Varying a helical minibinder against a CinA domain

A tryptophan on one of the target's helices marks this binding site, with nonpolar side chains around it and charged ones toward the rim. The target is a bacterial CinA C-terminal domain-containing protein, and the binder has 65 residues and two helices. All structures here are computed, and the effect of each replacement is inferred from a prediction model's rating of the interface, not measured.

Target sequence: MTSLFPDDLIDLAERVLDENRAAGRRIAVAESCTGGLVAGLLTEIAGASDVLDRGFVTYSNGAKQDVLGVHSDMIDTFGAVSIATAWAMALGALEHSDADIAVAITGIAGPGGGSEQKPVGTVVFARAERGGDPEDIAADSQLFENADRTEIRLQAVRCALELLLPGADRPSSDTDADGAEDEVGAP

Starting binder: ELEEEEEELLERLREIFFKLFERVNRRDGIPFDPEDKEKFERFFYKIIEKDGDDFYEFAERRKRR

A model of the two together, with the target as the first chain:
């Protein structure tokens, strides 16, 4: 049996679809550096069409603006790889879909395109739910060090799928205050 | 401590962000509850804290225009 994806990602995708189906939620995905891999993985699973509403591959900044309505001032101010832009991409995915939950991914898969402040392997994620409490929007940055382009993209796929699980990133006021408590001295 | 120009940029960005959030999450043409707007503003400033270096770098470039 030929599969485009590792078995553990297949298992995670099945779980994402099953749990969102059980929760009565449809999914949208907004991808940049992952190039459609999240949507591709989800559609590898039979029955995905009753959960996955649509995917957007907004690889260029113009596409983020034209397709997802990300305001140019956000990209000009924060760059395409930023919490603000990922957040706007996730909300744009909700606006332009029938989904109840969306995840957005934007980052630098390399081998080029990095900077000292945002090196290759920097990937930013956001998740938003339609009609949700503003404090339920999850957004964070990850740095995938010592990984090639393919490995960065697959790790980003995993993180995006984990954000789509019901109950991920449990929303309490306490979680926003202490994100680095056990990671003193580490990015 | 924000300078006056940085505060104006933040206000513009906050309005842009809020209009996007409102457009997606507003139902039946009913204005947001003041509590929801207050929650949004707290969240907006958490975003600004996380993207802070980008914000200040951009604000410095604007001063040179």
């Amino acid at each position: 049996m030929t599969s485009l994806f590792p078995d553990d990602l297949i298992d995670l995708a099945e779980r994402v679809l099953d749990e969102n189906r059980a929760a009565g939620r449809r999914i949208a995905v907004a991808e940049s550096c992952t190039g459609g891999l999240v949507a591709g993985l989800l559609t590898e699973i039979a029955g995905a069409s009753d959960v996955l509403d649509r995917g957007f591959v907004t690889y260029s900044n113009g596409a983020k603006q034209d397709v997802l309505g990300v305001h140019s001032d956000m990209i000009d101010t924060f760059g395409a790889v930023s919490i603000a832009t990922a957040w706007a991409m996730a909300l744009g995915a909700l606006e332009h879909s029938d989904a109840d939950i969306a995840v957005a991914i934007t980052g630098i898969a390399g081998p080029g395109g990095g900077s000292e402040q945002k090196p290759v392997g920097t990937v930013v994620f956001a998740r938003a739910e339609r009609g949700g409490d503003p404090e339920d929007i999850a957004a964070d940055s990850q740095l995938f060090e010592n990984a090639d382009r393919t490995e960065i993209r697959l790790q980003a796929v995993r993180c995006a799928l984990e954000l789509l699980l019901p109950g991920a990133d449990r929303p309490s006021s306490d979680t926003d205050a202490d994100g680095a408590e056990d990671e003193v001295g580490a990015p | 401590e924000l300078e006056e120009e940085e505060e104006e940029l933040l206000e513009r960005l906050r309005e842009i962000f809020f209009k996007l959030f409102e457009r997606v999450n507003r139902r039946d043409g009913i204005p947001f509850d003041p509590e929801d707007k207050e929650k949004f503003e707290r969240f907006f400033y958490k975003i600004i804290e996380k993207d802070g270096d980008d914000f200040y770098e951009f604000a410095e470039r604007r001063k040179r225009r």

Both binder helices reach the tryptophan, target W87. The first also covers target M74 and L91, and the second covers target I83 and P134. Each step replaces binder residues in the running best and is judged against it.

Step 1 is F43→V, in the second helix, where the phenylalanine rests against target W87 and I137. The replacement is computed to be favorable and is carried forward. Valine keeps W87 and touches target E135 instead of I137, while binder R27 gains a hydrogen bond to the backbone of target L94. A smaller side chain may let the helix settle more comfortably beside the tryptophan.

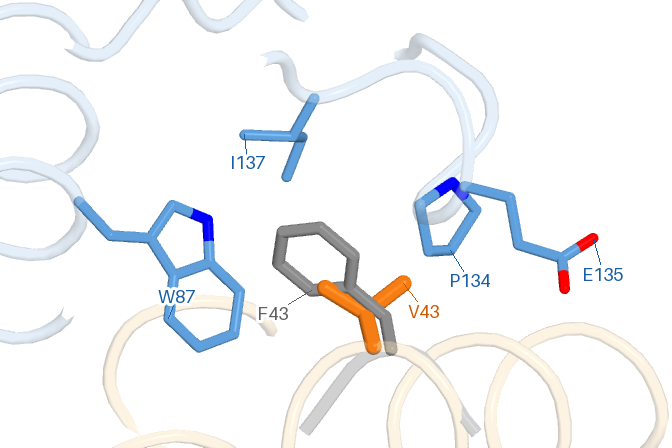
F43→V near target W87, P134, E135 and I137, with the old side chain gray, the new one orange and target residues blue. Here and below, any dashes link polar atoms that lie close in one sampled model; the text follows the consensus of the predictions, so the two can differ.

Step 2, F21→V, changes a first-helix ring that contacts target L91 and P134. This variant is predicted to bind worse and is dropped. Valine touches W87 but loses both earlier partners, suggesting that this position needs the ring's reach.

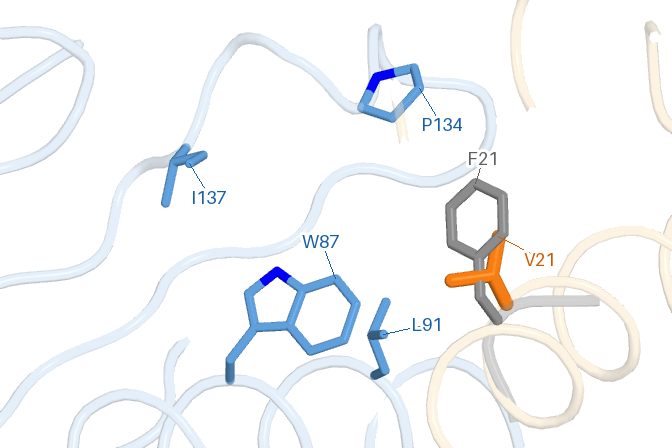
F21→V with target W87, L91, P134 and I137.

Step 3 combines F32→M/F40→V. F32 lies in the loop without a lasting target contact, and F40, in the second helix, leans on target W87. The pair is superior by the score and becomes the running best. M32 stays clear of the target, V40 meets target P134, and binder L20 now reaches W87. Less crowding around the tryptophan is a plausible reason, although the replacements are not tested separately.

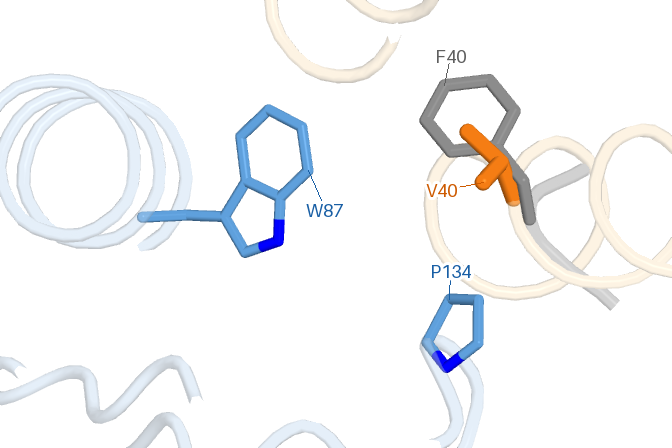
F40→V with target W87 and P134.

Step 4 tries L13→M in the first helix, where leucine lies against target D73, T77 and F78. The replacement is predicted to be tolerated, with no real gain, and is not kept. Methionine, similar in size and also nonpolar, meets the same residues.

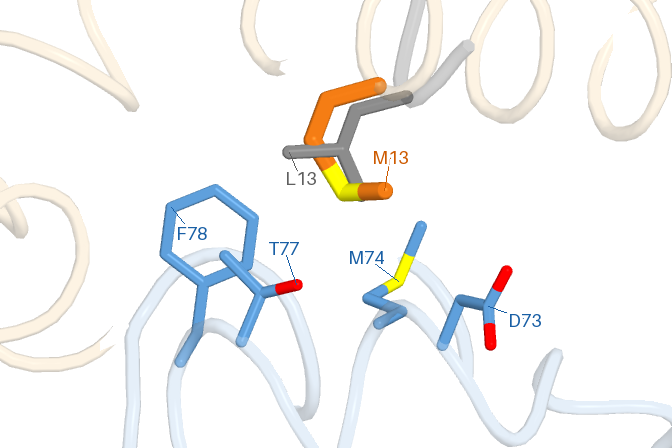
L13→M with target D73, M74, T77 and F78.

Step 5 is L20→Y/R27→H, both in the first helix. L20 touches target W87, A88 and L91. R27 forms a salt bridge with target D98 and hydrogen bonds to the backbone of target E95 and S97, though it sits near the like-charged target R130. The pair is computed to be unfavorable and is discarded. Tyrosine keeps the leucine's partners, adds target M74 and bonds to the backbone of target G69 and H71, while histidine only grazes R130. Losing the arginine's network may outweigh these additions, or tyrosine may be too bulky.

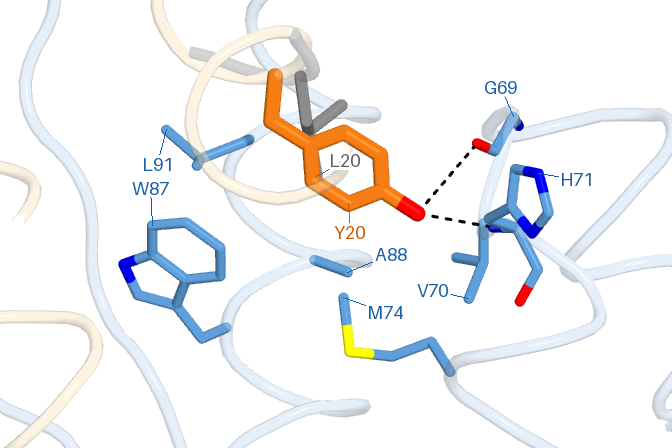
L20→Y with target G69, H71, M74, W87, A88 and L91.

Step 6, I48→L, alters a second-helix contact with target F78. The score is essentially unchanged, so isoleucine stays. Leucine covers the same ring, which apparently accepts either branching pattern.

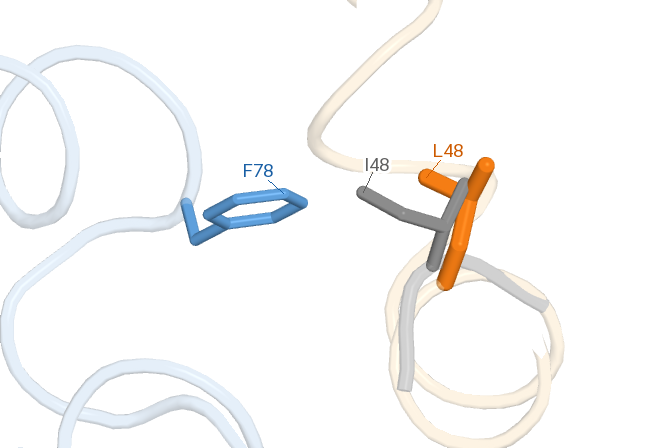
I48→L beside target F78.

Step 7 joins D28→E/K39→I. D28, in the first helix, pairs with target R130. K39, in the second, lies along target D133, P134 and E135, forming a salt bridge with D133. The variant is inferior by the score and is set aside. Glutamate preserves the R130 bridge, but isoleucine loses D133, and binder V40 leaves P134. Removing a positive charge beside an acidic patch is the likelier cost, though neither replacement is isolated.

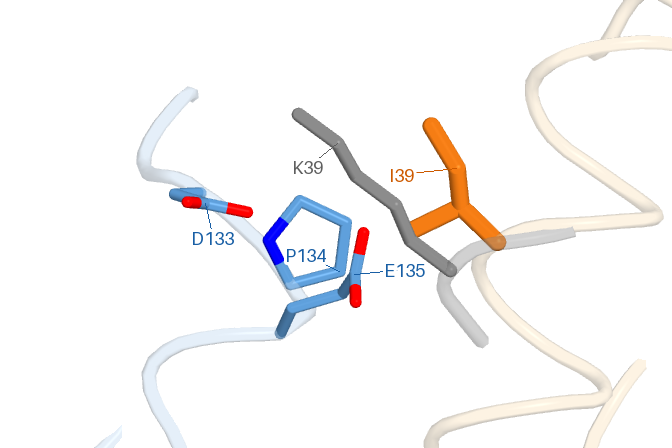
K39→I with target D133, P134 and E135.

Step 8 makes R27→Y/I47→L/D53→N/F58→N. R27 holds its polar network around target D98. In the second helix, I47 contacts target I83, A84 and W87, D53 brushes target Q117, and F58 covers target D76 and T77. The combination is predicted to be damaging and is not adopted. Y27, N53 and N58 find no stable partners, L47 loses A84, and binder D28 parts from target R130. As in step 5, a setback accompanies the removal of R27, but other losses could contribute.

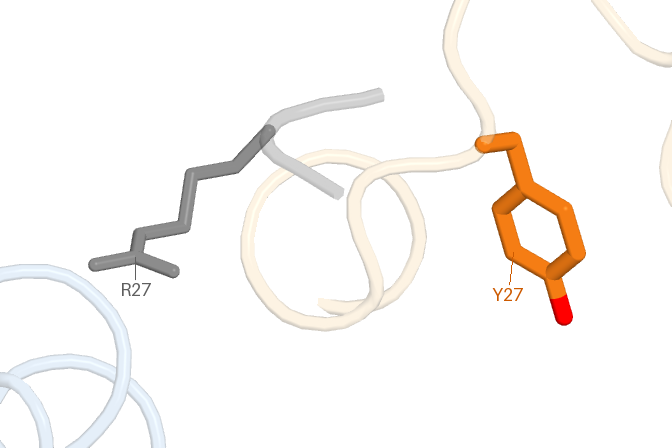
R27→Y, with the old binder laid onto the new pose and no target residue close enough to be drawn.

Step 9, E57→G, removes a second-helix side chain that only skims target Q117. The effect is computed to be neutral, and the running best stands. Glycine makes no lasting contact, so the glutamate probably contributes little.

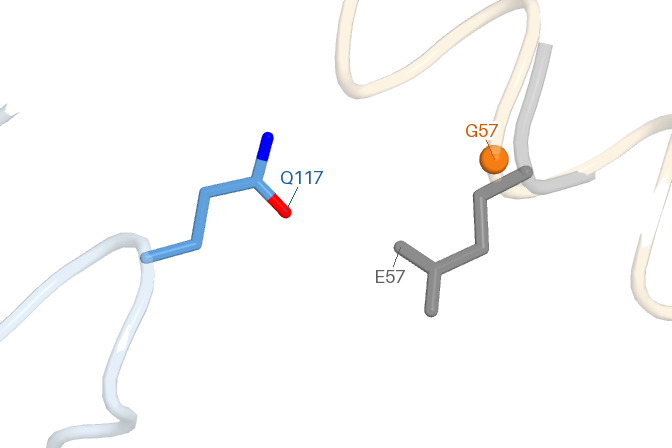
E57→G near target Q117.

Step 10 is K46→R, at a second-helix lysine in faint contact with target E135. Predicted binding is about the same, and lysine is retained. Arginine adds a hydrogen bond to the E135 backbone, but such a bond may gain little when water can serve equally well.

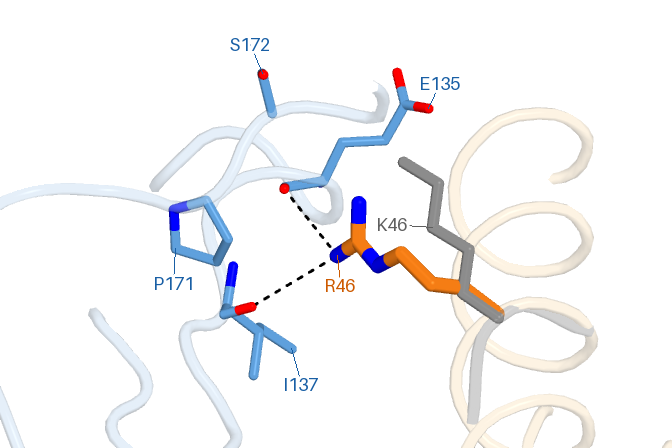
K46→R with target E135, I137, P171 and S172.

Step 11 tries D51→S in the second helix. The aspartate nestles against target F78, S82 and I83 and hydrogen bonds to the backbone of I83 and A84. Serine is computed to be unfavorable and is rejected. It retains only F78. The carboxylate probably caps free backbone NH groups at the start of the target helix, which the shorter, neutral serine does not reach.

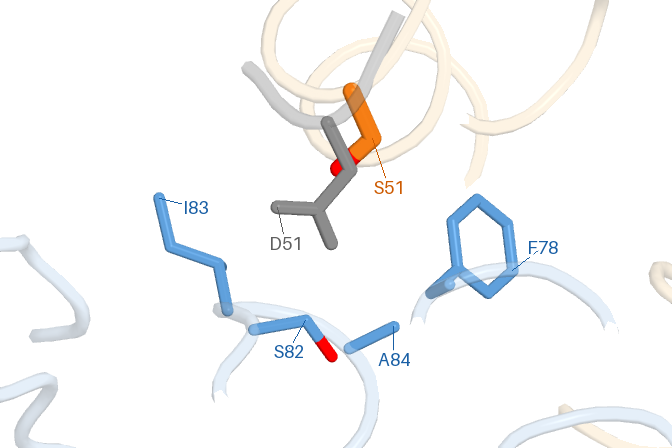
D51→S with target F78, S82, I83 and A84.

Step 12 is F17→W/F55→Y. F17, in the first helix, touches target M74 and W87, while F55, in the second, lightly meets target T77 and F78. This design is predicted to bind worse and goes no further. W17 adds target L91, and Y55 settles on T77. However, binder L20 loses W87, binder I47 loses target I83, and binder K50 loses its bond to the backbone of target A139. The larger rings may push their neighbors out of place.

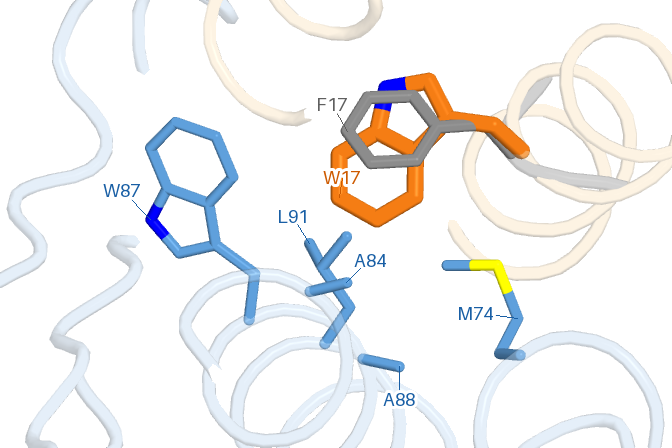
F17→W with target M74, A84, W87, A88 and L91.

Step 13, L20→T, returns to the leucine facing target W87, A88 and L91. The replacement is predicted to be advantageous and joins the running best. Threonine keeps these partners, while binder F21 reaches target I137, and binder R23 touches target G69 and bonds to the backbone of target L68. The smaller side chain seems to let neighbors approach while its methyl group maintains the packing.

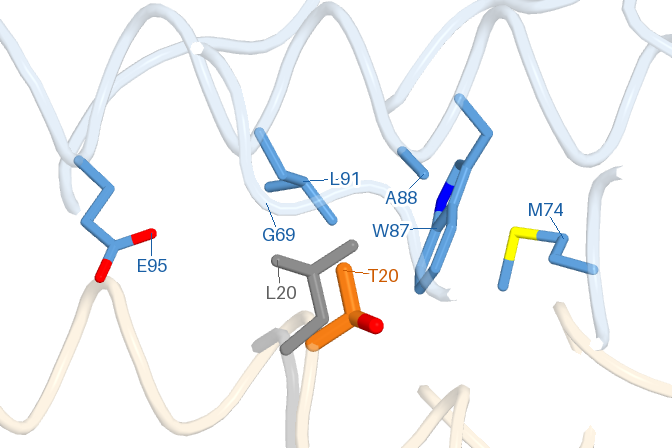
L20→T with target G69, M74, W87, A88, L91 and E95.

Step 14 combines F17→V/R23→Y/D54→Q/F58→L. F17 contacts target M74, A84 and W87, and F58 contacts target D76 and T77. R23 bonds to the backbone of target L68 and G69 and pairs with target E95, while D54 touches target F78 and pairs with target K118. The result is far inferior by the score and is abandoned. The model cannot place this binder reliably, so its contacts cannot be read. Removing a central ring along with charged partners could explain this, but no single replacement can be blamed.

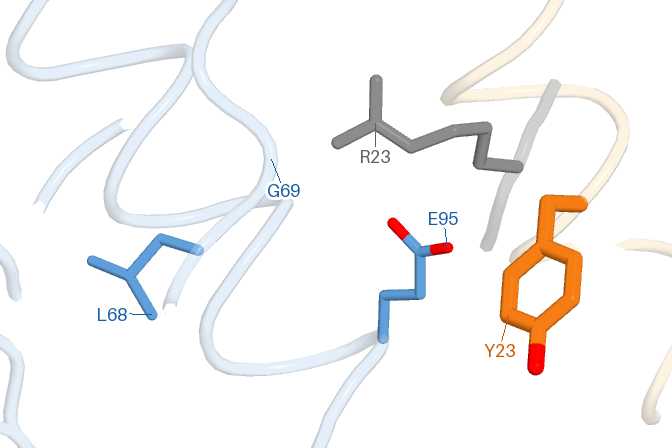
R23→Y with target L68, G69 and E95.

Step 15 is T20→D/R42→G. T20 sits against target W87, A88 and L91, and R42, in the second helix, forms a salt bridge with target E135. The pair is predicted to be severely damaging and is discarded. Aspartate only grazes target G69 and L91, glycine has no partner, and binder R23 loses its backbone bonds. A charge probably suits this nonpolar patch poorly, while glycine both removes the bridge and may loosen the helix.

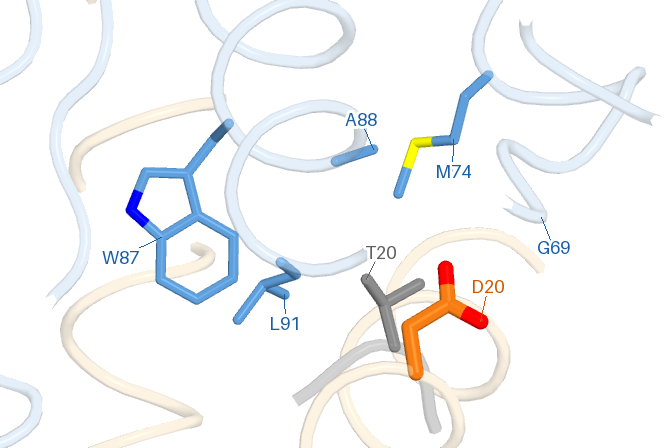
T20→D with target G69, M74, W87, A88 and L91.

Step 16 makes I16→V/D28→N/D36→S/F58→A. In the first helix, I16 touches target H71 and D73, and D28 pairs with target R130. In the second, D36 meets target P134, and F58 covers target D76 and T77. The set is computed to be favorable and is kept. V16 trades D73 for target M74, N28 hydrogen bonds to R130, and S36 only brushes P134. A58 keeps T77, while binder R61 gains a bond to the D76 backbone. Trimming may allow a closer fit, but the credit cannot be divided.

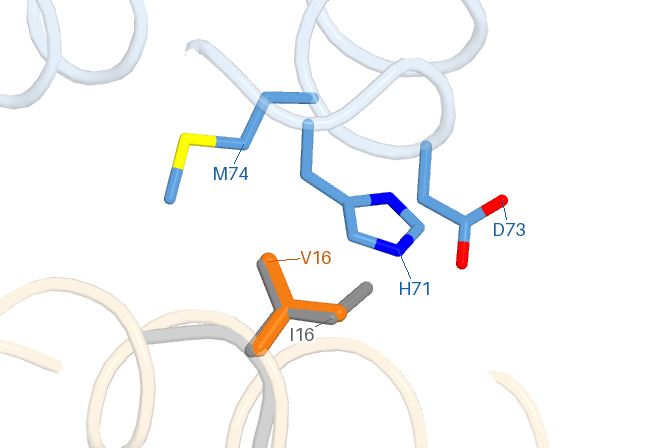
I16→V with target H71, D73 and M74.

The best design overall carries I16→V/T20 in place of leucine/D28→N/F32→M/D36→S/F40→V/F43→V/F58→A. It is predicted to bind far better than the start, with a confidently modelled interface.

Final binder: ELEEEEEELLERLREVFFKTFERVNRRNGIPMDPESKEKVERVFYKIIEKDGDDFYEAAERRKRR

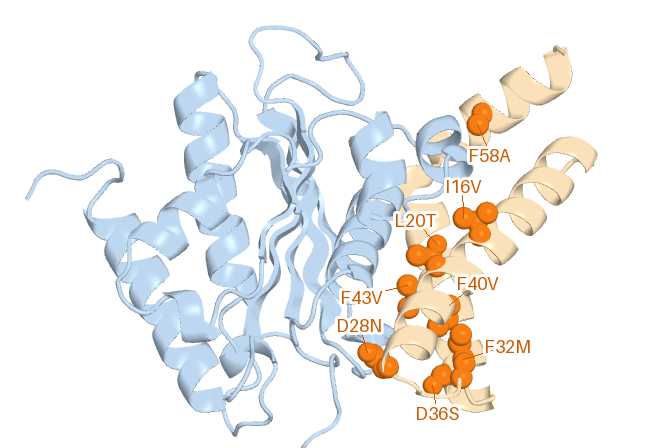
The final complex, with the target pale blue, the binder pale orange and side chains that differ from the start shown as orange spheres.

The predictions favor compact, uncharged side chains around target W87: threonine at binder position 20, valine at 43 and, less certainly, valine at 40. Alongside them, the binder keeps phenylalanine at 17 and 21, isoleucine at 47, and aliphatic residues at 13 and 48 against target F78. Binder D51 is favored for its bonds to the backbone of target I83 and A84.

At the rim, the preferred designs retain binder R23, R27, K39, R42 and D54 opposite target E95, D98, D133, E135 and K118, respectively, though the evidence comes only from combined replacements. Binder positions 46 and 57 appear permissive. The predictions argue against valine at 21 and serine at 51 and, more tentatively, against larger rings at 17 or 20, a negative charge at 20, and stripping away the rim's positive charges.